# Mutations in an antibody Fv against L-2,4-diaminobutyric acid acetyltransferase

A surface that mixes charges, exposed backbone and small nonpolar patches asks a binder for several kinds of chemistry within a short distance. The site considered here, on L-2,4-diaminobutyric acid acetyltransferase from Acidimicrobiales, is such a surface: a polar, glycine-containing loop beside helices that display both basic and hydrophobic side chains. All structures and outcomes below are computed predictions about the interface, and none is measured.

Target sequence: MTTTTPTSAAGPAGATGPTFRAPTASDGPAMWDLARASGLDENSPYAYVMWGEYHAGTSVVAVDDDGDLVGFVMGFRVPAAPETVFVWQVATSEACRGQGIAARLLDSLVERTGAEAVEATVTPGNDPSAALFRGLGKRHGKRVEETPLFAEDLFPGDHEAEVRFRIPVGTP

Starting Fv: VH: QVQLKESGPGLVQPSQTLSLTCTVSGFSFSKSGVNWVRQATGRGLEWMGGVLDDGITLYNSALKSRLTITRDTSKSQVFLKMHSLQSEDTATYYCARSKGDGPYEPDDMDAWGQGTTVTVSS VL: DIQMTQSPASLSASLGETVTIECRASEDVLMYLAWYQQKPGKSPQLLIYNADDLETGVPSRFSGSGSGTQYSLKINSLQSEDVASYFCQHTLRSPTTFGGGTKLELK

This is the structural model for those sequences.
């Protein structure tokens, strides 16, 4: 059996890596596992199951050739401004680091939702997330709007303030 | 203040194992990854692999079967071991710091060592 | 793997001229594209990252542009110290790969 996989093969579009699709409730457990492995805030597994069911249209999962979930982005349409998609979490698998999955998840999210803007919050020391969202803006020819949103004293405990990143992604 | 310096043998026999050390100063491994890149005389650059800020290692698939990259945080050192050397492995070997402003991927390299030349003689 | 193709392989130009070096990726690299300068006998040095962002300390006569699969490095008002080889690199995913290089010489 030949196992050669040439980069120029007549495979499907984007055959250089994982497949991107909307989640289902069945993806919830894998998303929960990945979020925990990635050091994100601990949440109930119910949140990920529920998100895969009710917010599938504003979320994307990346799945490898073996069918394993290797990344996700979860978001929702802002109720007062439904042309804006707010991204709650982005996570990628440690085993698949260095494959551009986070950037590709965001591009897939924009394409699939038709959003006019993407928003997220980033803590001031989180340079990788800041670069991720600024990169999205650059690809759309737009400057990211960075404004304070959640002051530190809004949170119980020692949570840092959160800066809103608003990324216009609609074309004229 | 950021410095990287490669060290190791300049001459190695075919089929032997190459061992190189990159000694760094002026930055923290928790903030930046370190890469190994080689260049044969008069040729282009080939990324060999690297260790990310979180300790995950990535390898060029062409070299993965014979390459091991490790680090020792307490000594500020990154190591390269490559087995089964051949004449094609004759090159200048560089270590280089990842810039660290990329989102989750292999990054640009904003600081480079001076390089160490390794010759594989028959 | 993503293949990076540079053109031209070599280039001769006069002081004060503007030169452009091209880099093509075999697939969209999402503007994760860097340019390096390597002077004879020296290590590479980063010039441009994220396709068009100038690294600290690099003269403003250098600029990058492009998106998708096609990128360019431009040197305005060529200086004698710009004699070097230039390499593009994608940094979208592992393995990061470099173009074959462009050797720039003075006429």
């Amino acid at each position: 059996m030949t196992t050669t996989t040439p980069t120029s093969a007549a495979g499907p579009a984007g055959a250089t890596g994982p497949t991107f699709r909307a989640p289902t409730a069945s993806d919830g457990p894998a998303m929960w596992d990945l979020a925990r492995a990635s050091g994100l805030d601990e949440n109930s597994p119910y949140a990920y199951v529920m998100w895969g069911e009710y917010h599938a249209g504003t979320s994307v999962v990346a799945v490898d050739d073996d069918g394993d979930l290797v990344g996700f982005v979860m978001g929702f349409r802002v109720p007062a401004a439904p042309e804006t998609v707010f991204v709650w979490q982005v996570a990628t698998s440690e085993a698949c680091r260095g494959q551009g999955i986070a950037a590709r998840l965001l591009d897939s999210l924009v394409e699939r939702t038709g959003a006019e803007a993407v928003e997220a919050t980033v803590t001031p020391g989180n340079d990788p997330s800041a670069a991720l969202f600024r990169g999205l803006g650059k690809r759309h020819g737009k400057r990211v709007e960075e404004t304070p949103l959640f002051a530190e004293d809004l949170f119980p405990g020692d949570h840092e303030a959160e800066v809103r990143f608003r990324i216009p992604v609609g074309t004229p | 203040q950021v410095q990287l310096k490669e060290s190791g043998p300049g001459l190695v026999q075919p089929s032997q194992t190459l061992s190189l050390t990159c000694t760094v100063s002026g930055f923290s491994f928790s903030k930046s990854g370190v890469n190994w890149v080689r260049q044969a005389t008069g040729r282009g650059l080939e990324w060999m692999g690297g260790v990310l800020d979180d300790g995950i290692t990535l390898y060029n698939s062409a070299l993965k079967s014979r390459l091991t990259i490790t680090r020792d945080t307490s000594k500020s050192q990154v190591f390269l071991k490559m087995h089964s050397l051949q004449s094609e492995d004759t090159a200048t070997y560089y270590c280089a710091r990842s810039k660290g402003d990329g989102p989750y991927e292999p990054d640009d390299m904003d600081a480079w060592g001076q390089g160490t030349t390794v010759t594989v003689s028959s | 793997d993503i293949q990076m193709t540079q053109s031209p392989a070599s280039l001769s130009a006069s002081l004060g001229e503007t030169v452009t070096i091209e880099c093509r990726a075999s697939e969209d690299v999402l503007m994760y594209l860097a340019w390096y300068q390597q002077k004879p006998g020296k290590s590479p040095q980063l010039l441009i990252y994220n396709a068009d962002d100038l690294e600290t300390g690099v003269p403003s006569r250098f600029s990058g542009s492009g998106s998708g699969t096609q990128y360019s490095l431009k040197i305005n008002s060529l200086q004698s110290e710009d004699v070097a080889s230039y390499f593009c690199q994608h940094t979208l995913r592992s393995p990061t790969t470099f173009g074959g290089g462009t050797k720039l010489e003075l006429k």

Binder residues are marked HC (heavy chain) or LC (light chain) and numbered sequentially along each chain, without an antibody numbering scheme. Unmarked residues belong to the target. Each round mutates the baseline, the best design so far, and is compared with it.

In the starting model, CDR-H2 meets the target loop at E94 and R97, and CDR-L3 pairs with the loop's backbone at G98 and G100. CDR-H3 rests on A102 and L132, while CDR-L1 and CDR-L2 cover A103, K138 and R139.

## Round 1: HC L58→W

HC L58→W is predicted to bind much worse. The leucine, in CDR-H2, only grazes R97 and G98, and with tryptophan no reliable pose emerges. A large indole may be hard to fit beside the loop, although the faint original contacts do little to explain so large a loss.

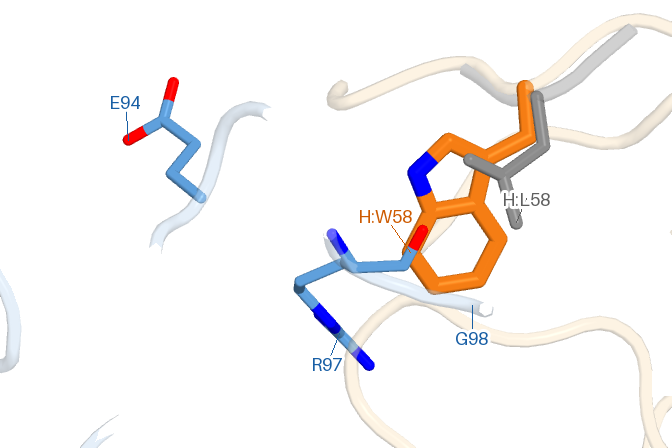
HC L58→W, overlaid on the baseline pose near E94, R97 and G98, with the old side chain in gray, the new one in orange and target residues in blue. The close-ups each come from a single predicted structure, whose polar contacts are dashed; a bond that most other predictions lack is treated as absent in the text.

## Round 2: HC I56→K + HC P103→G

With HC I56→K + HC P103→G, predicted affinity falls sharply. In the baseline, the CDR-H2 isoleucine lies against E94 and the CDR-H3 proline against L132. The variant cannot be placed with confidence. It adds a charge to one loop and removes a backbone constraint from another, and this round alone cannot separate the two effects.

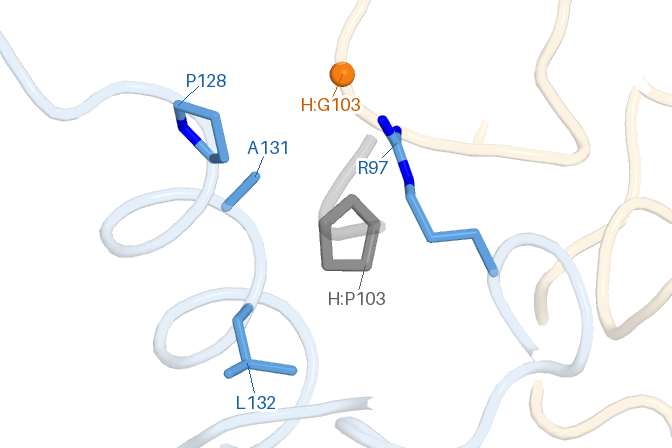
HC P103→G, overlaid on the baseline pose, with R97, P128, A131 and L132.

## Round 3: HC L58→P

HC L58→P comes out behind in the prediction. The light touch on R97 and G98 disappears, the pose moves, and HC Y104 loses its packing on L132. Proline restricts the backbone and lacks an amide hydrogen, so it may distort CDR-H2. Together with the tryptophan result, this suggests that the leucine helps position the binder despite making little direct contact.

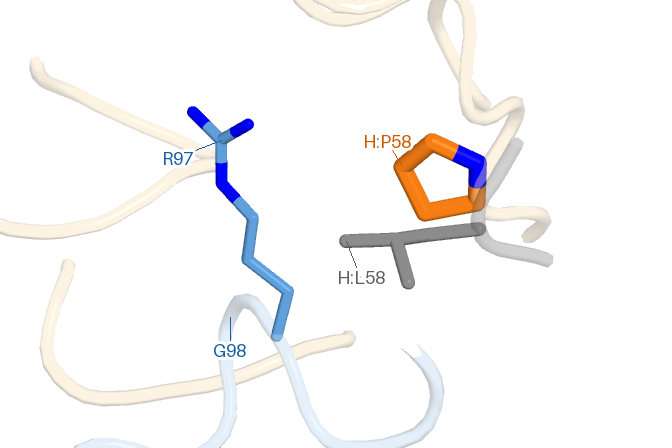
HC L58→P beside R97 and G98.

## Round 4: LC D53→E

LC D53→E is expected to hurt binding badly. The CDR-L2 aspartate forms a salt bridge with K138, whereas the glutamate variant yields no trustworthy pose. Since the charge is unchanged, the extra methylene may put the carboxylate in the wrong place for a lysine that LC N50 and LC D52 also engage.

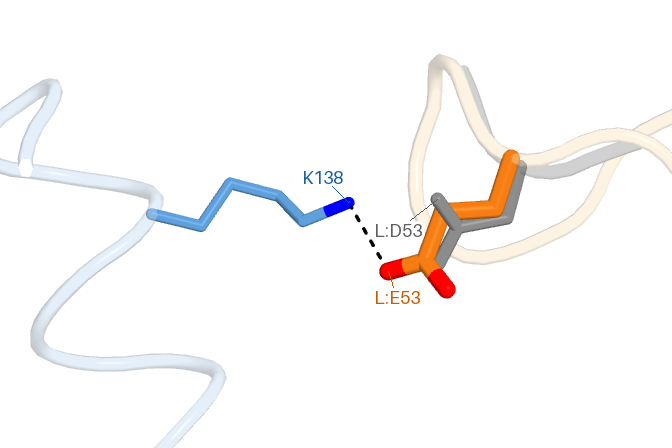
LC D53→E beside K138.

## Round 5: HC L58→D + LC Y32→H

The pair HC L58→D + LC Y32→H is predicted to diminish binding greatly. It replaces the leucine at the edge of R97 and G98 with an acid, and the CDR-L1 tyrosine that covers A103 with a smaller, more polar ring. No dependable pose results, so there is no evidence that the aspartate reaches R97. Either mutation could be responsible.

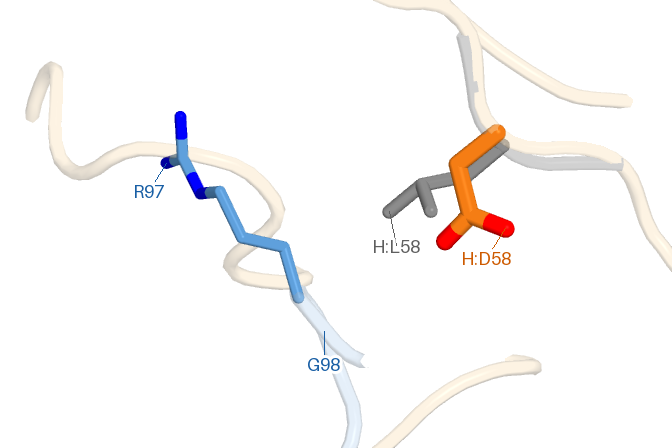
HC L58→D, overlaid on the baseline pose, with R97 and G98.

## Round 6: LC L30→D

Predicted affinity drops steeply with LC L30→D. The CDR-L1 leucine packs against R139, and the aspartate leaves the pose uncertain. An acid near an arginine looks attractive, but arginine also offers a nonpolar stem and a flat face for packing. Aspartate probably suits those surfaces poorly, and the target's own D107 is nearby.

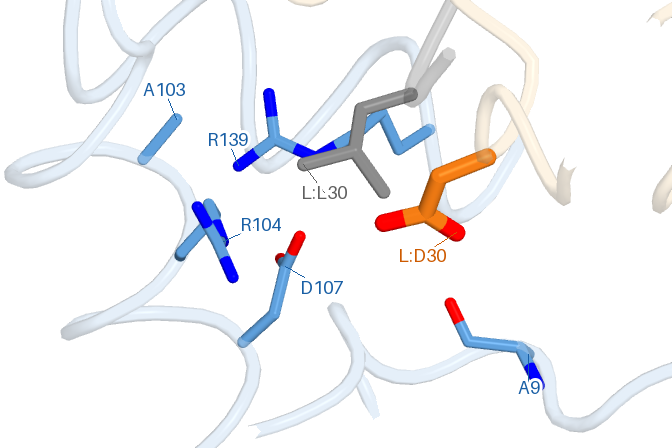
LC L30→D with A103, R104, D107 and R139.

## Round 7: HC D54→S + HC I56→K

HC D54→S + HC I56→K is predicted to bind better and becomes the baseline. The pose shifts as both CDR-H2 residues change partners. HC S54 hydrogen-bonds to E94, replacing the aspartate's salt bridge with R97. HC K56 hydrogen-bonds to the backbone of A95, where the isoleucine had leaned on E94.

Removing an acid and adding a base plausibly suits the neighborhood of the acidic E94, while HC D53 remains available to R97. Neither mutation can be credited separately.

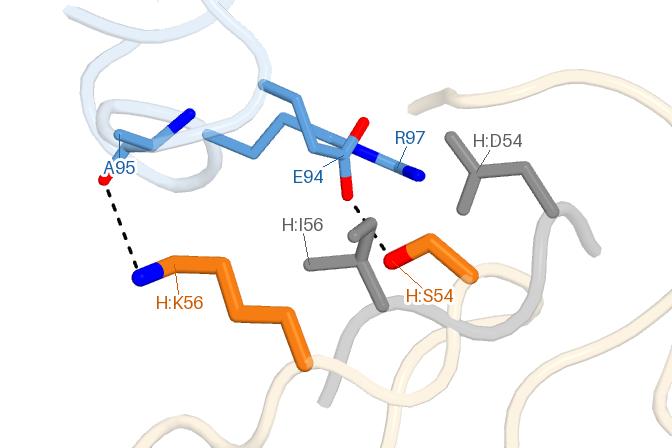
HC D54→S + HC I56→K with E94, A95 and R97.

## Round 8: HC Y104→F + LC L30→I

HC Y104→F + LC L30→I comes out far behind in the prediction. In this baseline the CDR-H3 tyrosine sits on P128, whereas phenylalanine settles against T92 and A102. The isoleucine keeps the leucine's contact with R139, and LC N50 gains packing on K138. The lost hydroxyl or the altered branching may matter, but these contacts do not account for the size of the decline.

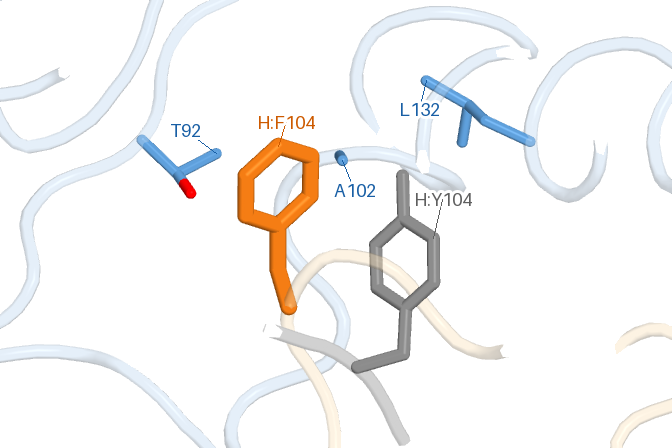
HC Y104→F, with the baseline binder overlaid on the new pose, near T92, A102 and L132.

## Round 9: HC P103→G

On its own, HC P103→G is predicted to bind far worse. The proline now packs against P128, and glycine leaves no convincing pose. The mutation removes a nonpolar ring and places a second glycine next to HC G102, probably loosening CDR-H3. It may therefore also explain round 2, particularly as that round's other mutation is now part of the baseline.

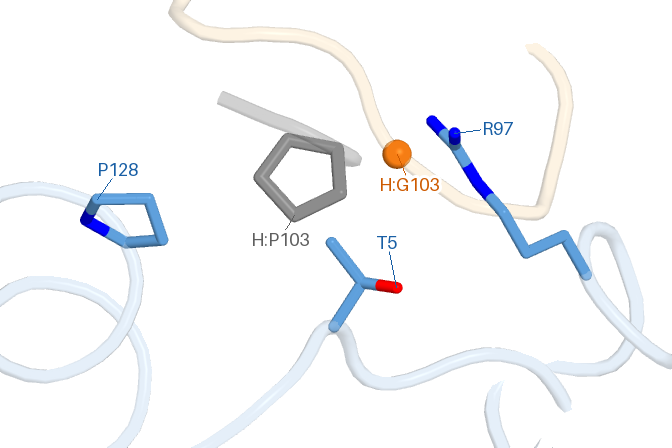
HC P103→G, overlaid on the baseline pose, near R97 and P128.

## Round 10: HC D107→Y

Predicted affinity rises with HC D107→Y, which is carried forward. The CDR-H3 aspartate has no persistent contact with the target. Tyrosine lies against G98 and hydrogen-bonds to its backbone. Its neighbors join in: HC P106 packs on G98, and HC E105 both packs on G100 and bonds to its backbone. In exchange, HC P103 leaves P128 and LC S94 loses its packing on G98.

Glycine leaves the main chain exposed, so a flat ring with a polar tip can approach closely. That fit, and the accompanying rearrangement of CDR-H3, are the likely sources of the gain.

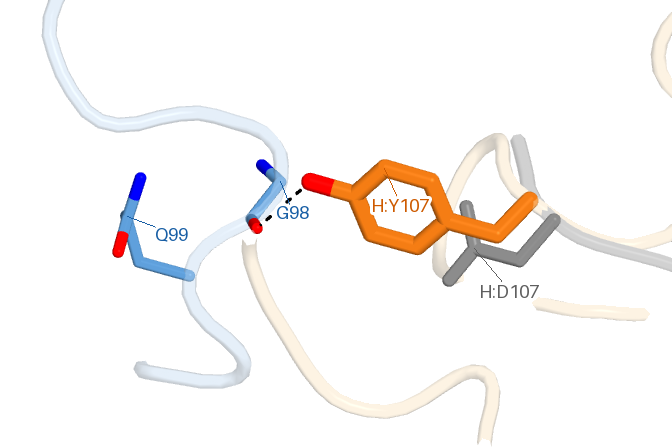
HC D107→Y beside G98 and Q99.

## Round 11: HC P103→G

In the updated baseline, HC P103→G is expected to hurt binding severely. Here the proline has no stable target contact to lose. The glycine merely brushes G98 and Q99, and the pose shifts. Because the penalty appears whether or not the proline touches the target, its main role is probably to hold CDR-H3 in shape.

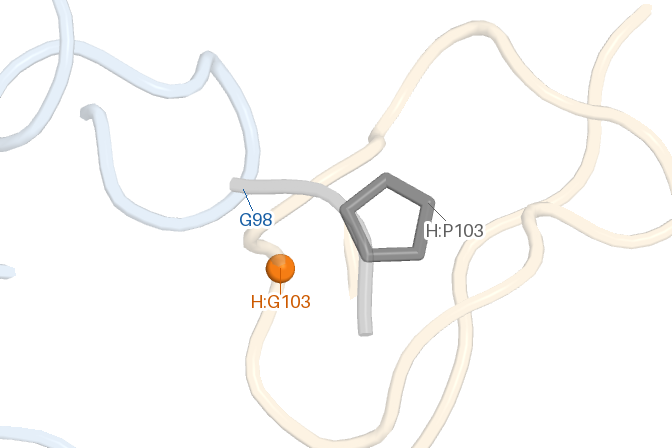
HC P103→G near G98, with the baseline binder overlaid on the new pose.

## Round 12: LC R93→Q

LC R93→Q is predicted to boost binding and joins the baseline. The CDR-L3 arginine packs against Q99. Glutamine preserves that contact and adds a hydrogen bond to R104. In the starting model the two arginines lie close together, so a neutral amide plausibly removes an unfavorable charge while giving R104 an acceptor.

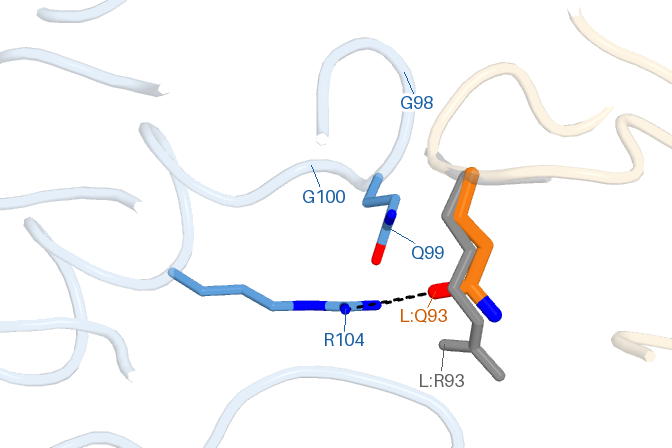
LC R93→Q with G98, Q99, G100 and R104.

## Round 13: LC L30→R

LC L30→R causes a large fall in predicted affinity. Arginine retains the leucine's packing on R139, extends it to R104 and forms a salt bridge with D107. It also brings a positive charge close to R104, a cost that appears to outweigh the added contacts. Both an acid and a base fare poorly here, consistent with a preference for leucine's uncharged packing.

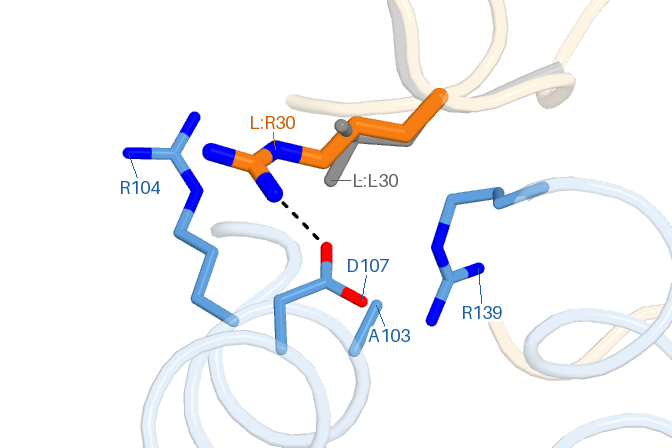
LC L30→R with A103, R104, D107 and R139.

## Round 14: HC K56→L

HC K56→L leaves predicted binding essentially unchanged, and the lysine stays. Its packing and backbone hydrogen bond at A95 give way to a glancing contact between leucine and E94. These lysine contacts thus seem dispensable in this baseline. That hints at a larger role for HC D54→S in round 7, although the serine is never tested alone.

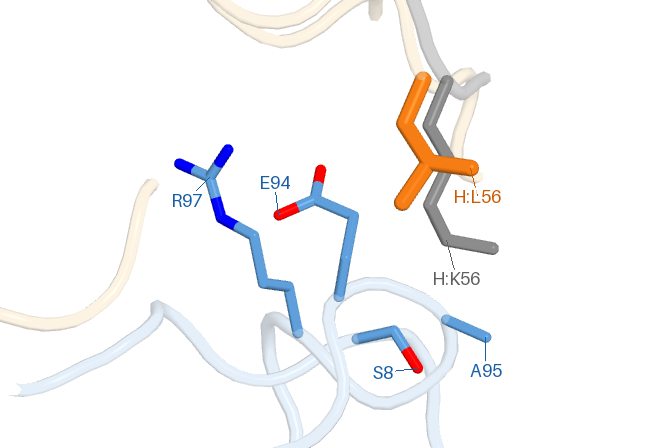
HC K56→L near E94, A95 and R97.

## Round 15: HC Y107→D + LC Q93→E

The combination HC Y107→D + LC Q93→E is predicted to bind worse. Restoring the aspartate removes the tyrosine's packing and hydrogen bond at G98. HC E105 also loses packing on G98, while LC S94 regains it. The glutamate still lies against Q99 and turns the hydrogen bond with R104 into a salt bridge.

Given round 10, loss of the tyrosine is the likelier cause. The salt bridge does not compensate, and its separate value remains unknown.

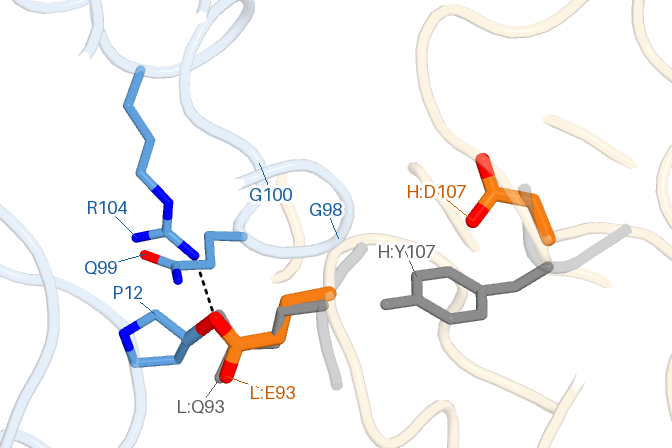
HC Y107→D + LC Q93→E with G98, Q99, G100 and R104.

## Round 16: LC D53→N + LC S94→L

LC D53→N + LC S94→L is expected to weaken binding. Asparagine reduces the salt bridge with K138 to a hydrogen bond. The CDR-L3 leucine keeps the serine's main-chain bond to G98 and adds packing there, while HC E105 loses its own packing on that glycine. HC G102 gains a backbone hydrogen bond with R97, and HC Y104 reaches S129.

The lost charge at K138 or competition for space at G98 could explain the decline, and the paired mutations leave the question open.

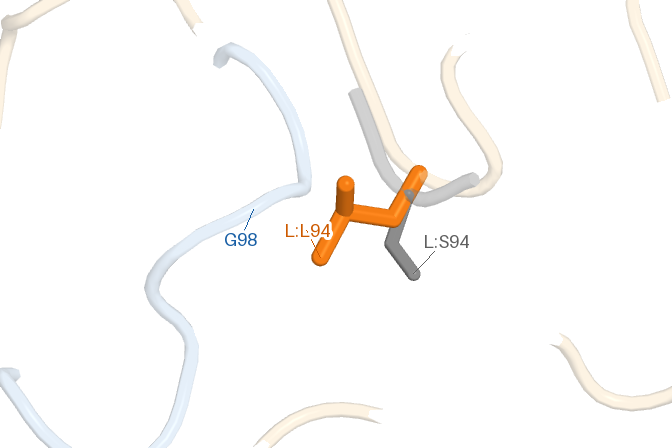
LC S94→L beside G98.

## Resulting design

The best design overall is the baseline set in round 12, carrying HC D54→S + HC I56→K + HC D107→Y + LC R93→Q. It is predicted to bind far better than the starting Fv, and its interface is modelled with confidence.

Final Fv: VH: QVQLKESGPGLVQPSQTLSLTCTVSGFSFSKSGVNWVRQATGRGLEWMGGVLDSGKTLYNSALKSRLTITRDTSKSQVFLKMHSLQSEDTATYYCARSKGDGPYEPYDMDAWGQGTTVTVSS VL: DIQMTQSPASLSASLGETVTIECRASEDVLMYLAWYQQKPGKSPQLLIYNADDLETGVPSRFSGSGSGTQYSLKINSLQSEDVASYFCQHTLQSPTTFGGGTKLELK

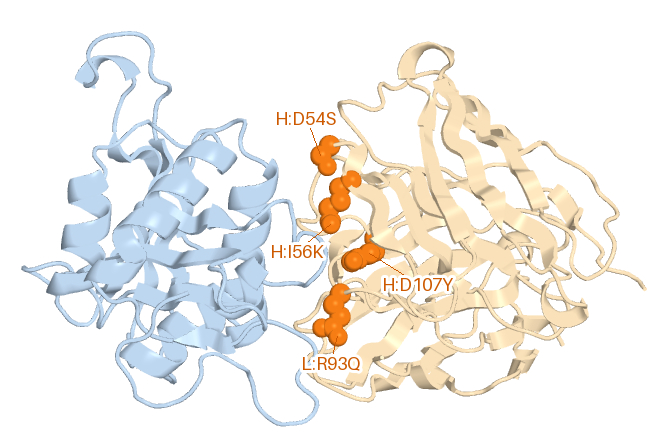
The whole final complex, with the target in pale blue, the binder in pale orange and the side chains that differ from the start as orange spheres.

## What the target asks of a binder

Along the loop from E94 to G100, the predictions favor close packing and hydrogen bonds to exposed backbone. HC Y107 supplies both at G98, supported by HC E105 and HC P106, while LC L92 and LC S94 pair with the main chain. R97 is held by HC L52 and the acidic HC D53. The small, polar HC S54 meets E94, and HC position 56 accepts lysine or leucine about equally.

On the helices, the favored designs offer R104 a neutral acceptor at LC Q93 and K138 short acids at LC D52 and LC D53. Nonpolar packing comes from LC L30 and LC M31 on R139, LC Y32 on A103, and HC Y104 on A102, P128 and L132.

The predictions argue against a positive charge near R104, either charge at LC position 30, and a longer acid at LC position 53. They also favor keeping HC P103 and HC L58, which seem to shape the interface while barely contacting the target. Conservative substitutions and added salt bridges offer no assurance of better predicted binding at this site.